# Designing a minibinder for an ABM domain-containing protein

The target is an ABM domain-containing protein from Mycobacteriales.

Target sequence: MTGSQKHSPFILINTFTPVEGGIDALAAFQIDEMQDMRAEAASHGWRGNEVYRTRDGASLIVVTRFRSAEAKESWVETDRFRRHVEGIAPLIKGVVSVPVALIATHSGSGDAD

Starting binder: MLSNNPEELYKEYKKKMKKDFKEEFGLDVDDEEDLKKAMKILATAIVKLLMTGGNDEEGMFKEVIKEAERLK

Co-folded model of the target and the binder:
Amino acid sequence: MTGSQKHSPFILINTFTPVEGGIDALAAFQIDEMQDMRAEAASHGWRGNEVYRTRDGASLIVVTRFRSAEAKESWVETDRFRRHVEGIAPLIKGVVSVPVALIATHSGSGDAD
Amino acid sequence: MLSNNPEELYKEYKKKMKKDFKEEFGLDVDDEEDLKKAMKILATAIVKLLMTGGNDEEGMFKEVIKEAERLK
């Protein structure tokens, strides 16, 4: 753990509801899109994401970390992000986005990264 | 209450947008091709707002305007 970071990352949790029968297509789109836009997103302070599918298949959850809230604003105003939104819109019935703060981290083992 | 469902938001804005789209963007929603463009503009703006932590009506109009301007 770096311990001395003065800036907490800005964390956004998006829960997507896919169109009927569309969870696999939505998941594939999100994974492929992030691989394609990763370098540009990182240049704007995107630090990474994690993509989850709920066990019942009803939702796709994407947790995204940015260096800062300003980094998130910089990235989401790019044309590349706009094209991502344009592509994801027909695949979903809805999305809820919640900004969160990391307030604690716990580990149950000594696993290396 | 503002819905975070794009289809419901579209229905509400469709009633208003016929005049607003023609006056502001030159799109006649009674024309099939213009309707397709208007629906794409609205869907993209709504989803962008919702994906980035917004859910208010004023932010929605701002995103619609920005998306429509990109298509000029």

Nothing here has been tested at the bench: all structures and changes in binding are computed.

## Helices 2 and 3 against the target's helical face

Round 1 makes two replacements in the binder: T to S at position 44 (helix 2), which packs on target E86, and E to P at position 67 (helix 3), which forms a salt bridge with target R82. The pair comes out behind the starting design, our initial reference, in the prediction. The variant has no reliable placement on the target, possibly because proline disrupts the helix.

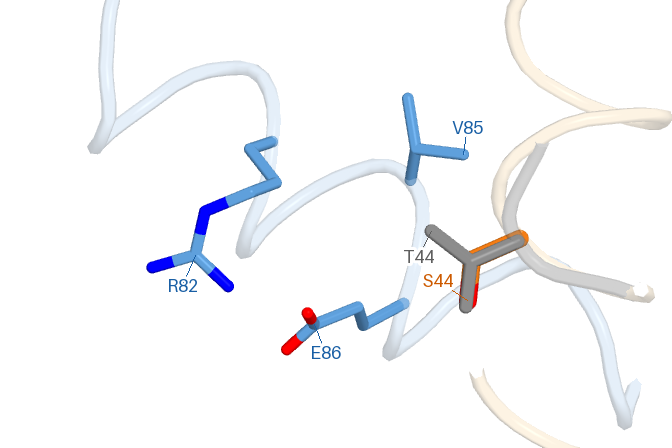
T to S at position 44 near target R82, V85 and E86, with the old side chain gray, the new one orange and target residues blue. Throughout, dashed lines are the polar contacts of just the one model drawn; the text follows the consensus of the predictions, so the two can differ.

Round 2 changes K to S at position 48. This helix 2 lysine pairs with target E77, hydrogen-bonds to the V76 backbone and rests on V85. Computed binding goes down, and the pose becomes uncertain. Serine probably lacks both the reach and the charge for this site.

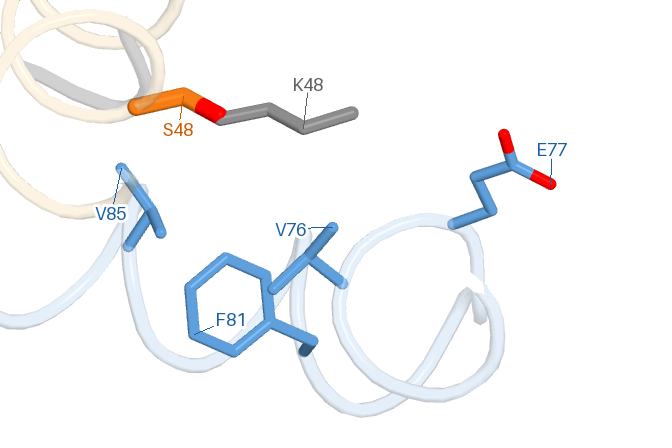
K to S at position 48, with target V76, E77, F81 and V85.

Round 3 combines M to L at position 51 with R to E at position 70. M51, in helix 2, lies against target F16, F81, V85, I88 and V95, its backbone bonding to N14 and S97. R70, in helix 3, pairs with target D79 and packs on R82. The variant is inferior by the score and docks unconvincingly. Branched leucine may fit poorly, or glutamate may repel D79.

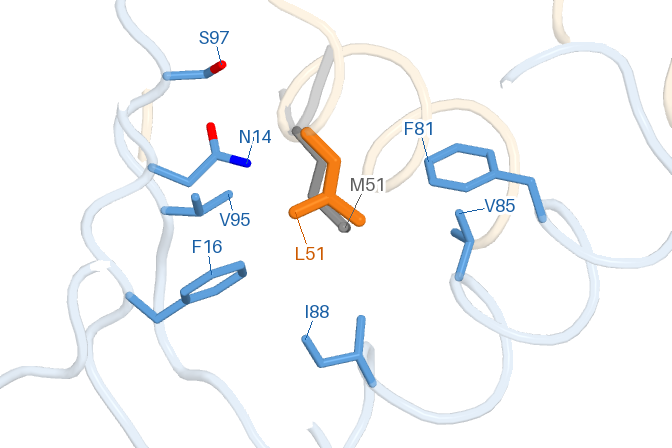
M to L at position 51 among target F16, F81, V85, I88 and V95.

Round 4 tries K to N at position 40 (helix 2) and E to Q at position 67, where the old residues form salt bridges with target E86 and R82, respectively. This is predicted to weaken binding. No dependable pose emerges, and losing both charge pairs is a plausible cause.

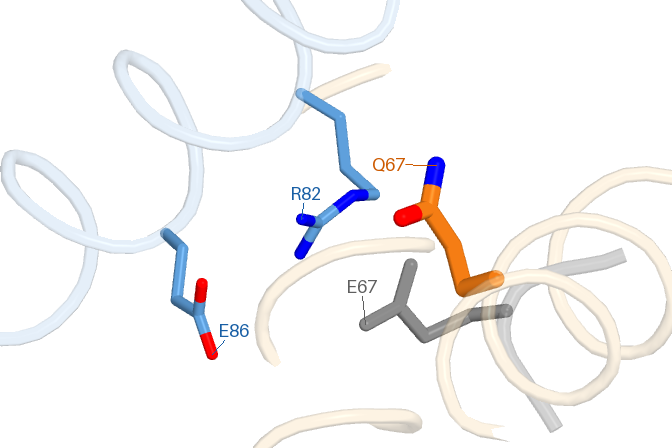
E to Q at position 67, beside target R82 and E86.

## The hydrophobic patch and its rim

Round 5 changes M to Q at position 51, on the target's hydrophobic patch, and E to I at position 63 (helix 3), close to the like-charged target E77. Computed binding drops sharply, leaving no trustworthy pose. A polar amide among nonpolar side chains may be costly, though the two effects cannot be separated.

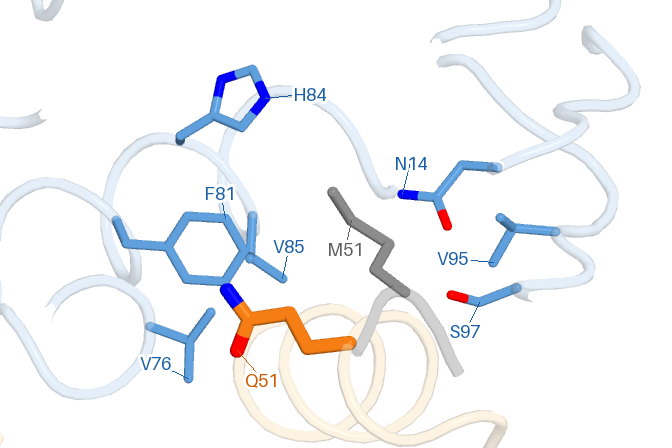
M to Q at position 51, overlaid on the reference pose near target N14, F81, V85 and V95.

Round 6 brings V to Y at position 47 and G to K at position 53. V47, in helix 2, nestles against target V85, A89 and I92, while the loop residue G53 bonds through its backbone to target S97. The variant comes out far behind in the prediction. Its placement is unresolved, but either larger side chain could crowd a close fit.

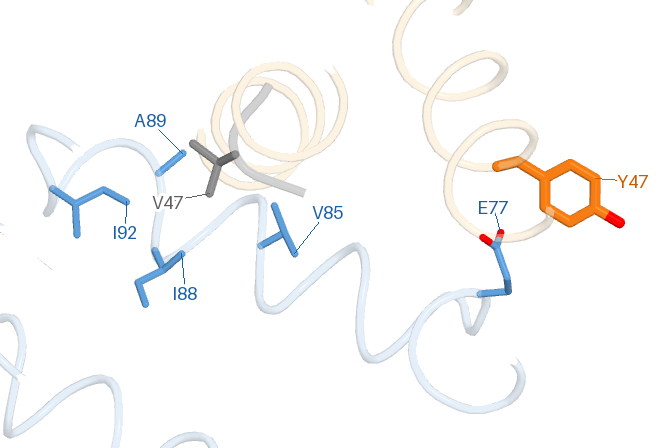
V to Y at position 47, overlaid on the reference pose with target V85, I88, A89 and I92.

Round 7 pairs T to P at position 52 with K to A at position 66. T52 ends helix 2, touching target V76 and F81 and bonding through its backbone to K72. K66, in helix 3, forms a salt bridge with target E77. The pair is expected to reduce affinity greatly. No firm pose remains; proline may distort the backbone, and alanine cannot supply the charge.

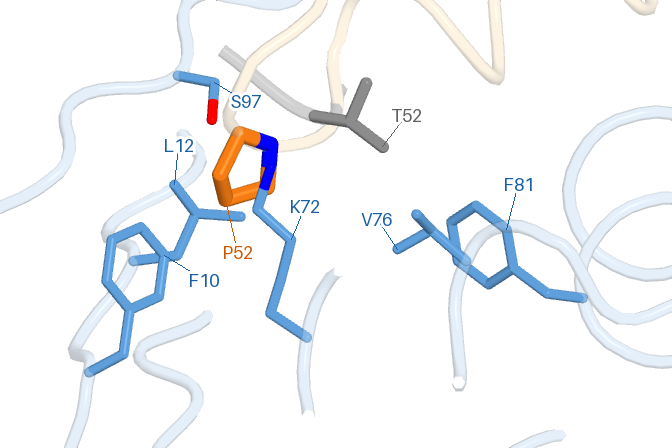
T to P at position 52, overlaid on the reference pose near target K72, V76 and F81.

Round 8 joins M to Q at position 51, on the patch, with R to H at position 70, the partner of target D79. By the score it is far inferior, and the binder has no settled position. The glutamine shared with round 5 is a suspect, although shorter, mostly neutral histidine probably also gives up the salt bridge.

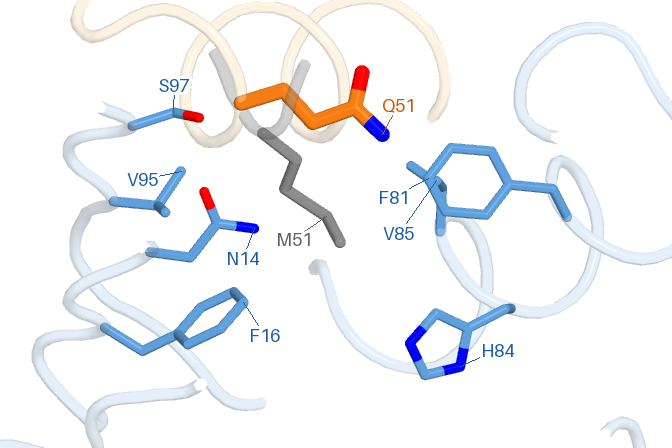
M to Q at position 51, overlaid on the reference pose with target F16, F81, H84 and V95.

Round 9 changes only M to Y at position 51, amid target F16, F81, V85, I88 and V95. Computed binding stays about level, and methionine is retained. The tyrosine packs on target N14, F16, F81, H84 and I88 and hydrogen-bonds to Q30 and H84. These gains may offset the lost packing on V85 and V95, the lost backbone bond to N14, and binder G53's lost bond to S97.

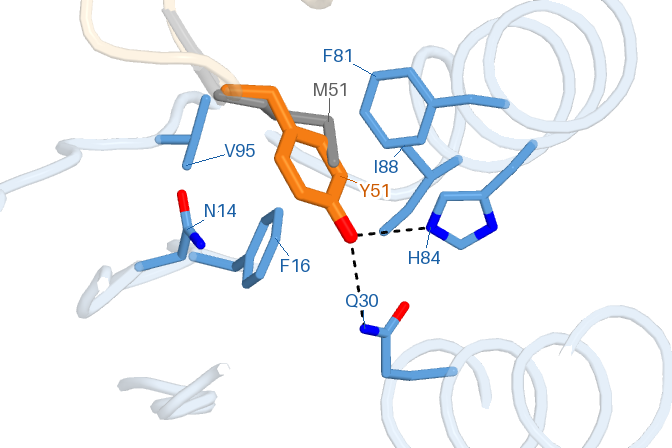
M to Y at position 51, with target F16, Q30, F81, H84 and I88.

Round 10 makes K to N at position 48 and K to Q at position 66, both salt-bridge partners of target E77. The replacements are predicted to weaken binding, and the pose is doubtful. As in round 2, neutral side chains seem a poor match for this acidic spot.

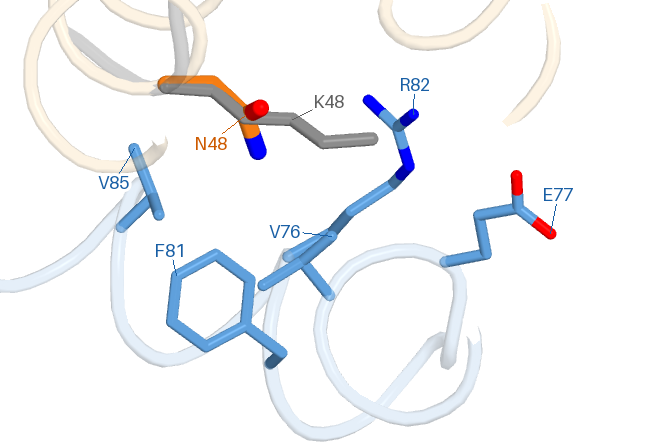
K to N at position 48, near target V76, E77 and V85.

Round 11 combines N to L at position 4, a loop residue with no consistent target contact, with M to L at position 51 on the patch. The variant comes out behind in the prediction, without a credible pose. Together with round 3, this suggests that hydrophobicity alone is not enough at position 51, though leucine is never tested there by itself.

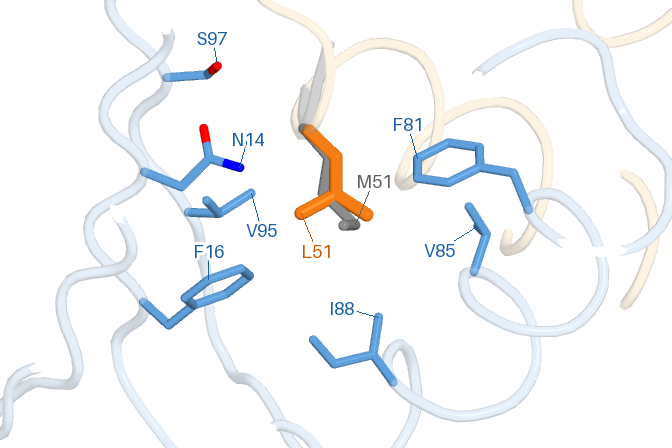
M to L at position 51, surrounded by target F16, F81, V85, I88 and V95.

## Along helix 2 and around target E86

Round 12 changes A to N at position 43, which only grazes target A89. Predicted binding is essentially unchanged, so alanine stays. Asparagine also just brushes A89, suggesting a tolerant edge position. Elsewhere, binder N4 picks up contact with target V96.

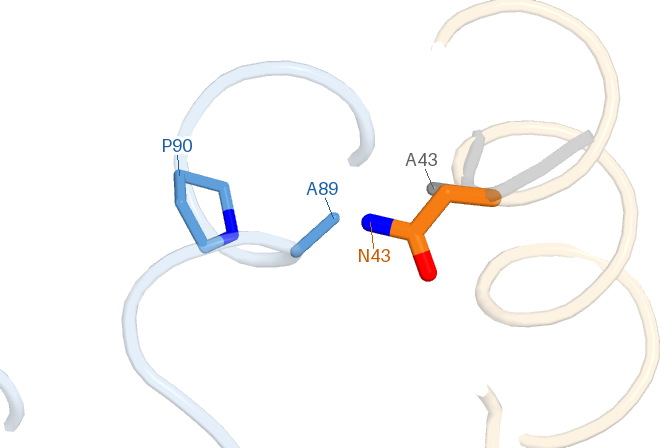
A to N at position 43, beside target A89 and P90.

Round 13 tries L to Y at position 49, a helix 2 site with no lasting target contact. It is predicted to strengthen binding greatly and becomes the reference. The tyrosine makes no regular contact either, although binder P6 now packs on target K93. The contacts do not explain so large a gain; an effect on the binder's own fold is possible.

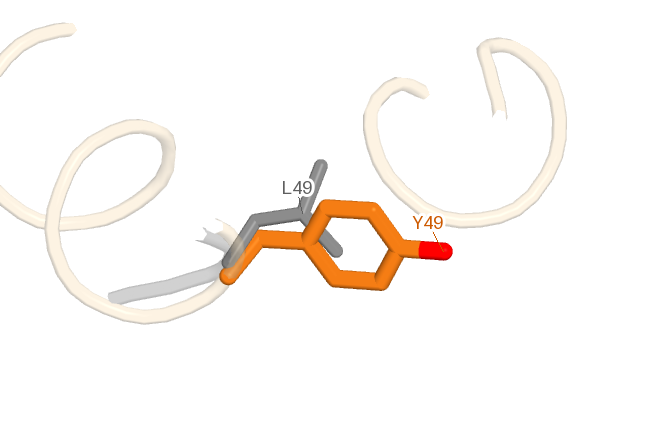
L to Y at position 49, with no target residue close enough to draw.

Round 14 makes K to H at position 40, the partner of target E86, and E to I at position 67, which pairs with target R82 but also lies near the like-charged E86. Computed binding goes up, and both replacements enter the reference. H40 packs on E86 and hydrogen-bonds to it, while I67 packs on R82, which binder R70 stops doing. Unlike the amides of round 4, these residues may make up for the lost salt bridges with close contact.

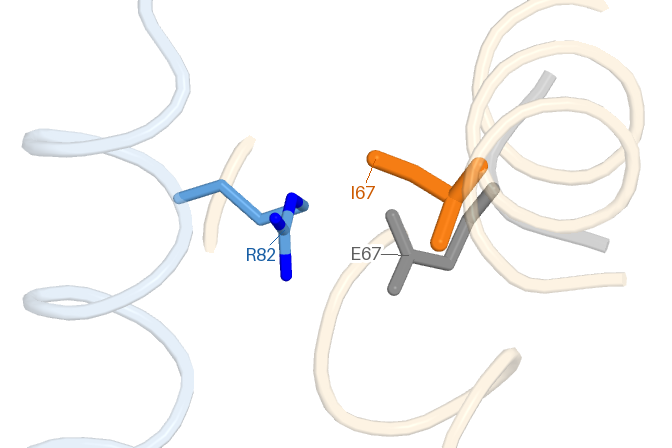
E to I at position 67, against target R82.

Round 15 tests H to K at position 40, removing the histidine that bonds to target E86. The result is far inferior by the score, so H40 stays. Lysine now scarcely reaches E86, and binder P6 loses contact with target G94, though binder T44 gains V85. With I67 present, histidine appears to engage E86 better than lysine does.

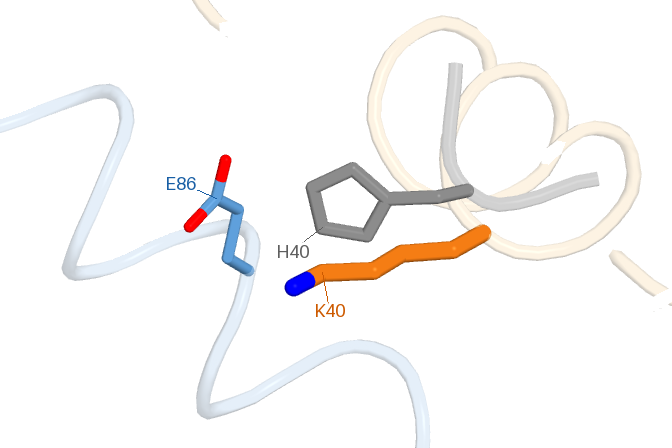
H to K at position 40, near target E86.

## The target's strand edge and the binder's periphery

Round 16 combines P to L at position 6, where helix 1 rests on target K93 and G94, with H to K at position 40, opposite target E86. The pair is expected to enhance affinity and becomes the reference. L6 adds packing on target I92 and a backbone-to-backbone hydrogen bond with K93. K40 remains marginal, and binder K48 loses its bond to target V76. Since only L6 distinguishes this variant from round 15, it earns the credit, probably because leucine offers a longer nonpolar side chain and the backbone NH that proline lacks.

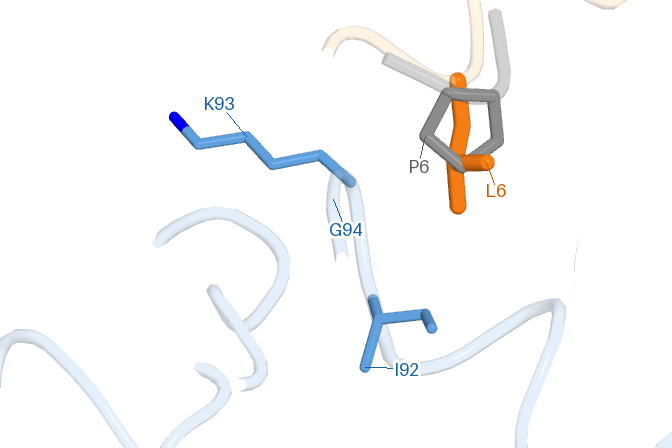
P to L at position 6, with target I92, K93 and G94.

Round 17 introduces M to N at position 51, now packed on target F16, F81 and V95, and G to R at position 53, whose backbone bonds to target S97. Computed binding falls steeply, and no pose can be trusted. Asparagine probably underfills the patch, while arginine may not fit the loop.

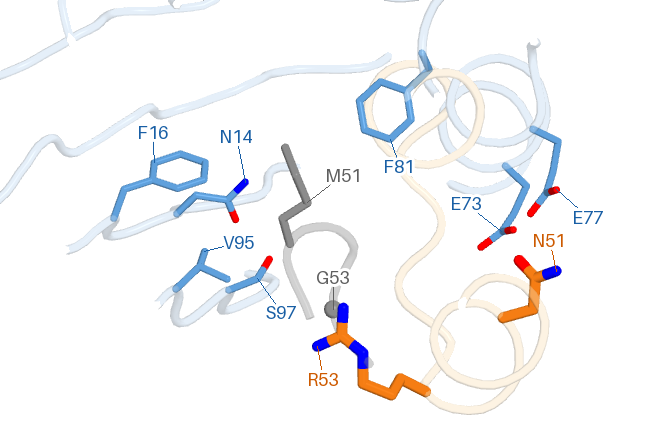
M to N at position 51 and G to R at position 53, overlaid on the reference pose near target F16, F81, V95 and S97.

Round 18 changes E to D at position 69, a helix 3 residue without steady contact with the target. The prediction hardly moves, and glutamate is kept. Aspartate preserves the charge and likewise stays clear of the interface, which probably explains the tie.

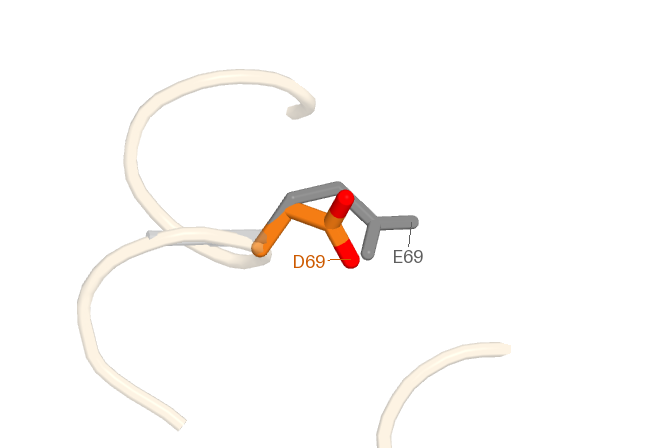
E to D at position 69, with no target residue near enough to show.

## What the target wants from a binder

The best design comes from round 16. It carries L6, Y49 and I67, has a confidently modelled interface and is far ahead of the start in predicted binding.

Final binder: MLSNNLEELYKEYKKKMKKDFKEEFGLDVDDEEDLKKAMKILATAIVKYLMTGGNDEEGMFKEVIKIAERLK

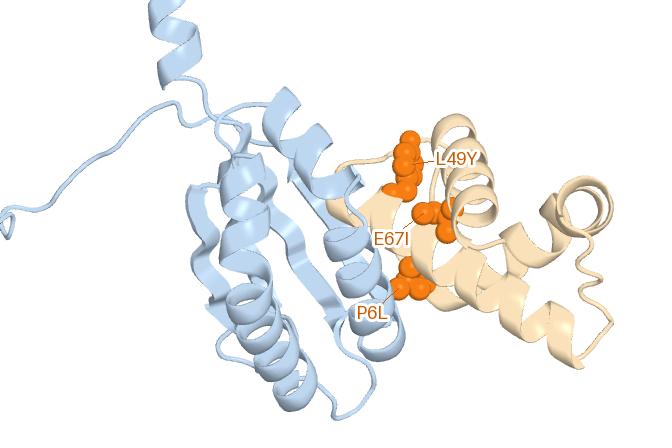
The final complex, with the target pale blue, the binder pale orange and side chains that differ from the start as orange spheres.

The predictions favor a nonpolar center, with binder V47, L50, M51 and T52 covering the target's surface around F16, F81, V85 and V95. Position 51 suits methionine or tyrosine. They also favor positive charge at the rim, with binder K48 and K66 facing target E77 and binder R70 facing target D79.

At position 6, leucine is favored for meeting the target's strand at K93. Tyrosine is favored at position 49, for unclear reasons. Histidine at position 40 outperforms lysine in the presence of P6 and I67, but is untested with L6. I67 is carried along without evidence that it helps alone.

The predictions argue against shortening and neutralizing K48. From paired replacements only, they also caution against leucine or amides at position 51, larger residues at 47 and 53, proline at 52 or 67, and removing the positive charge at 66 or 70.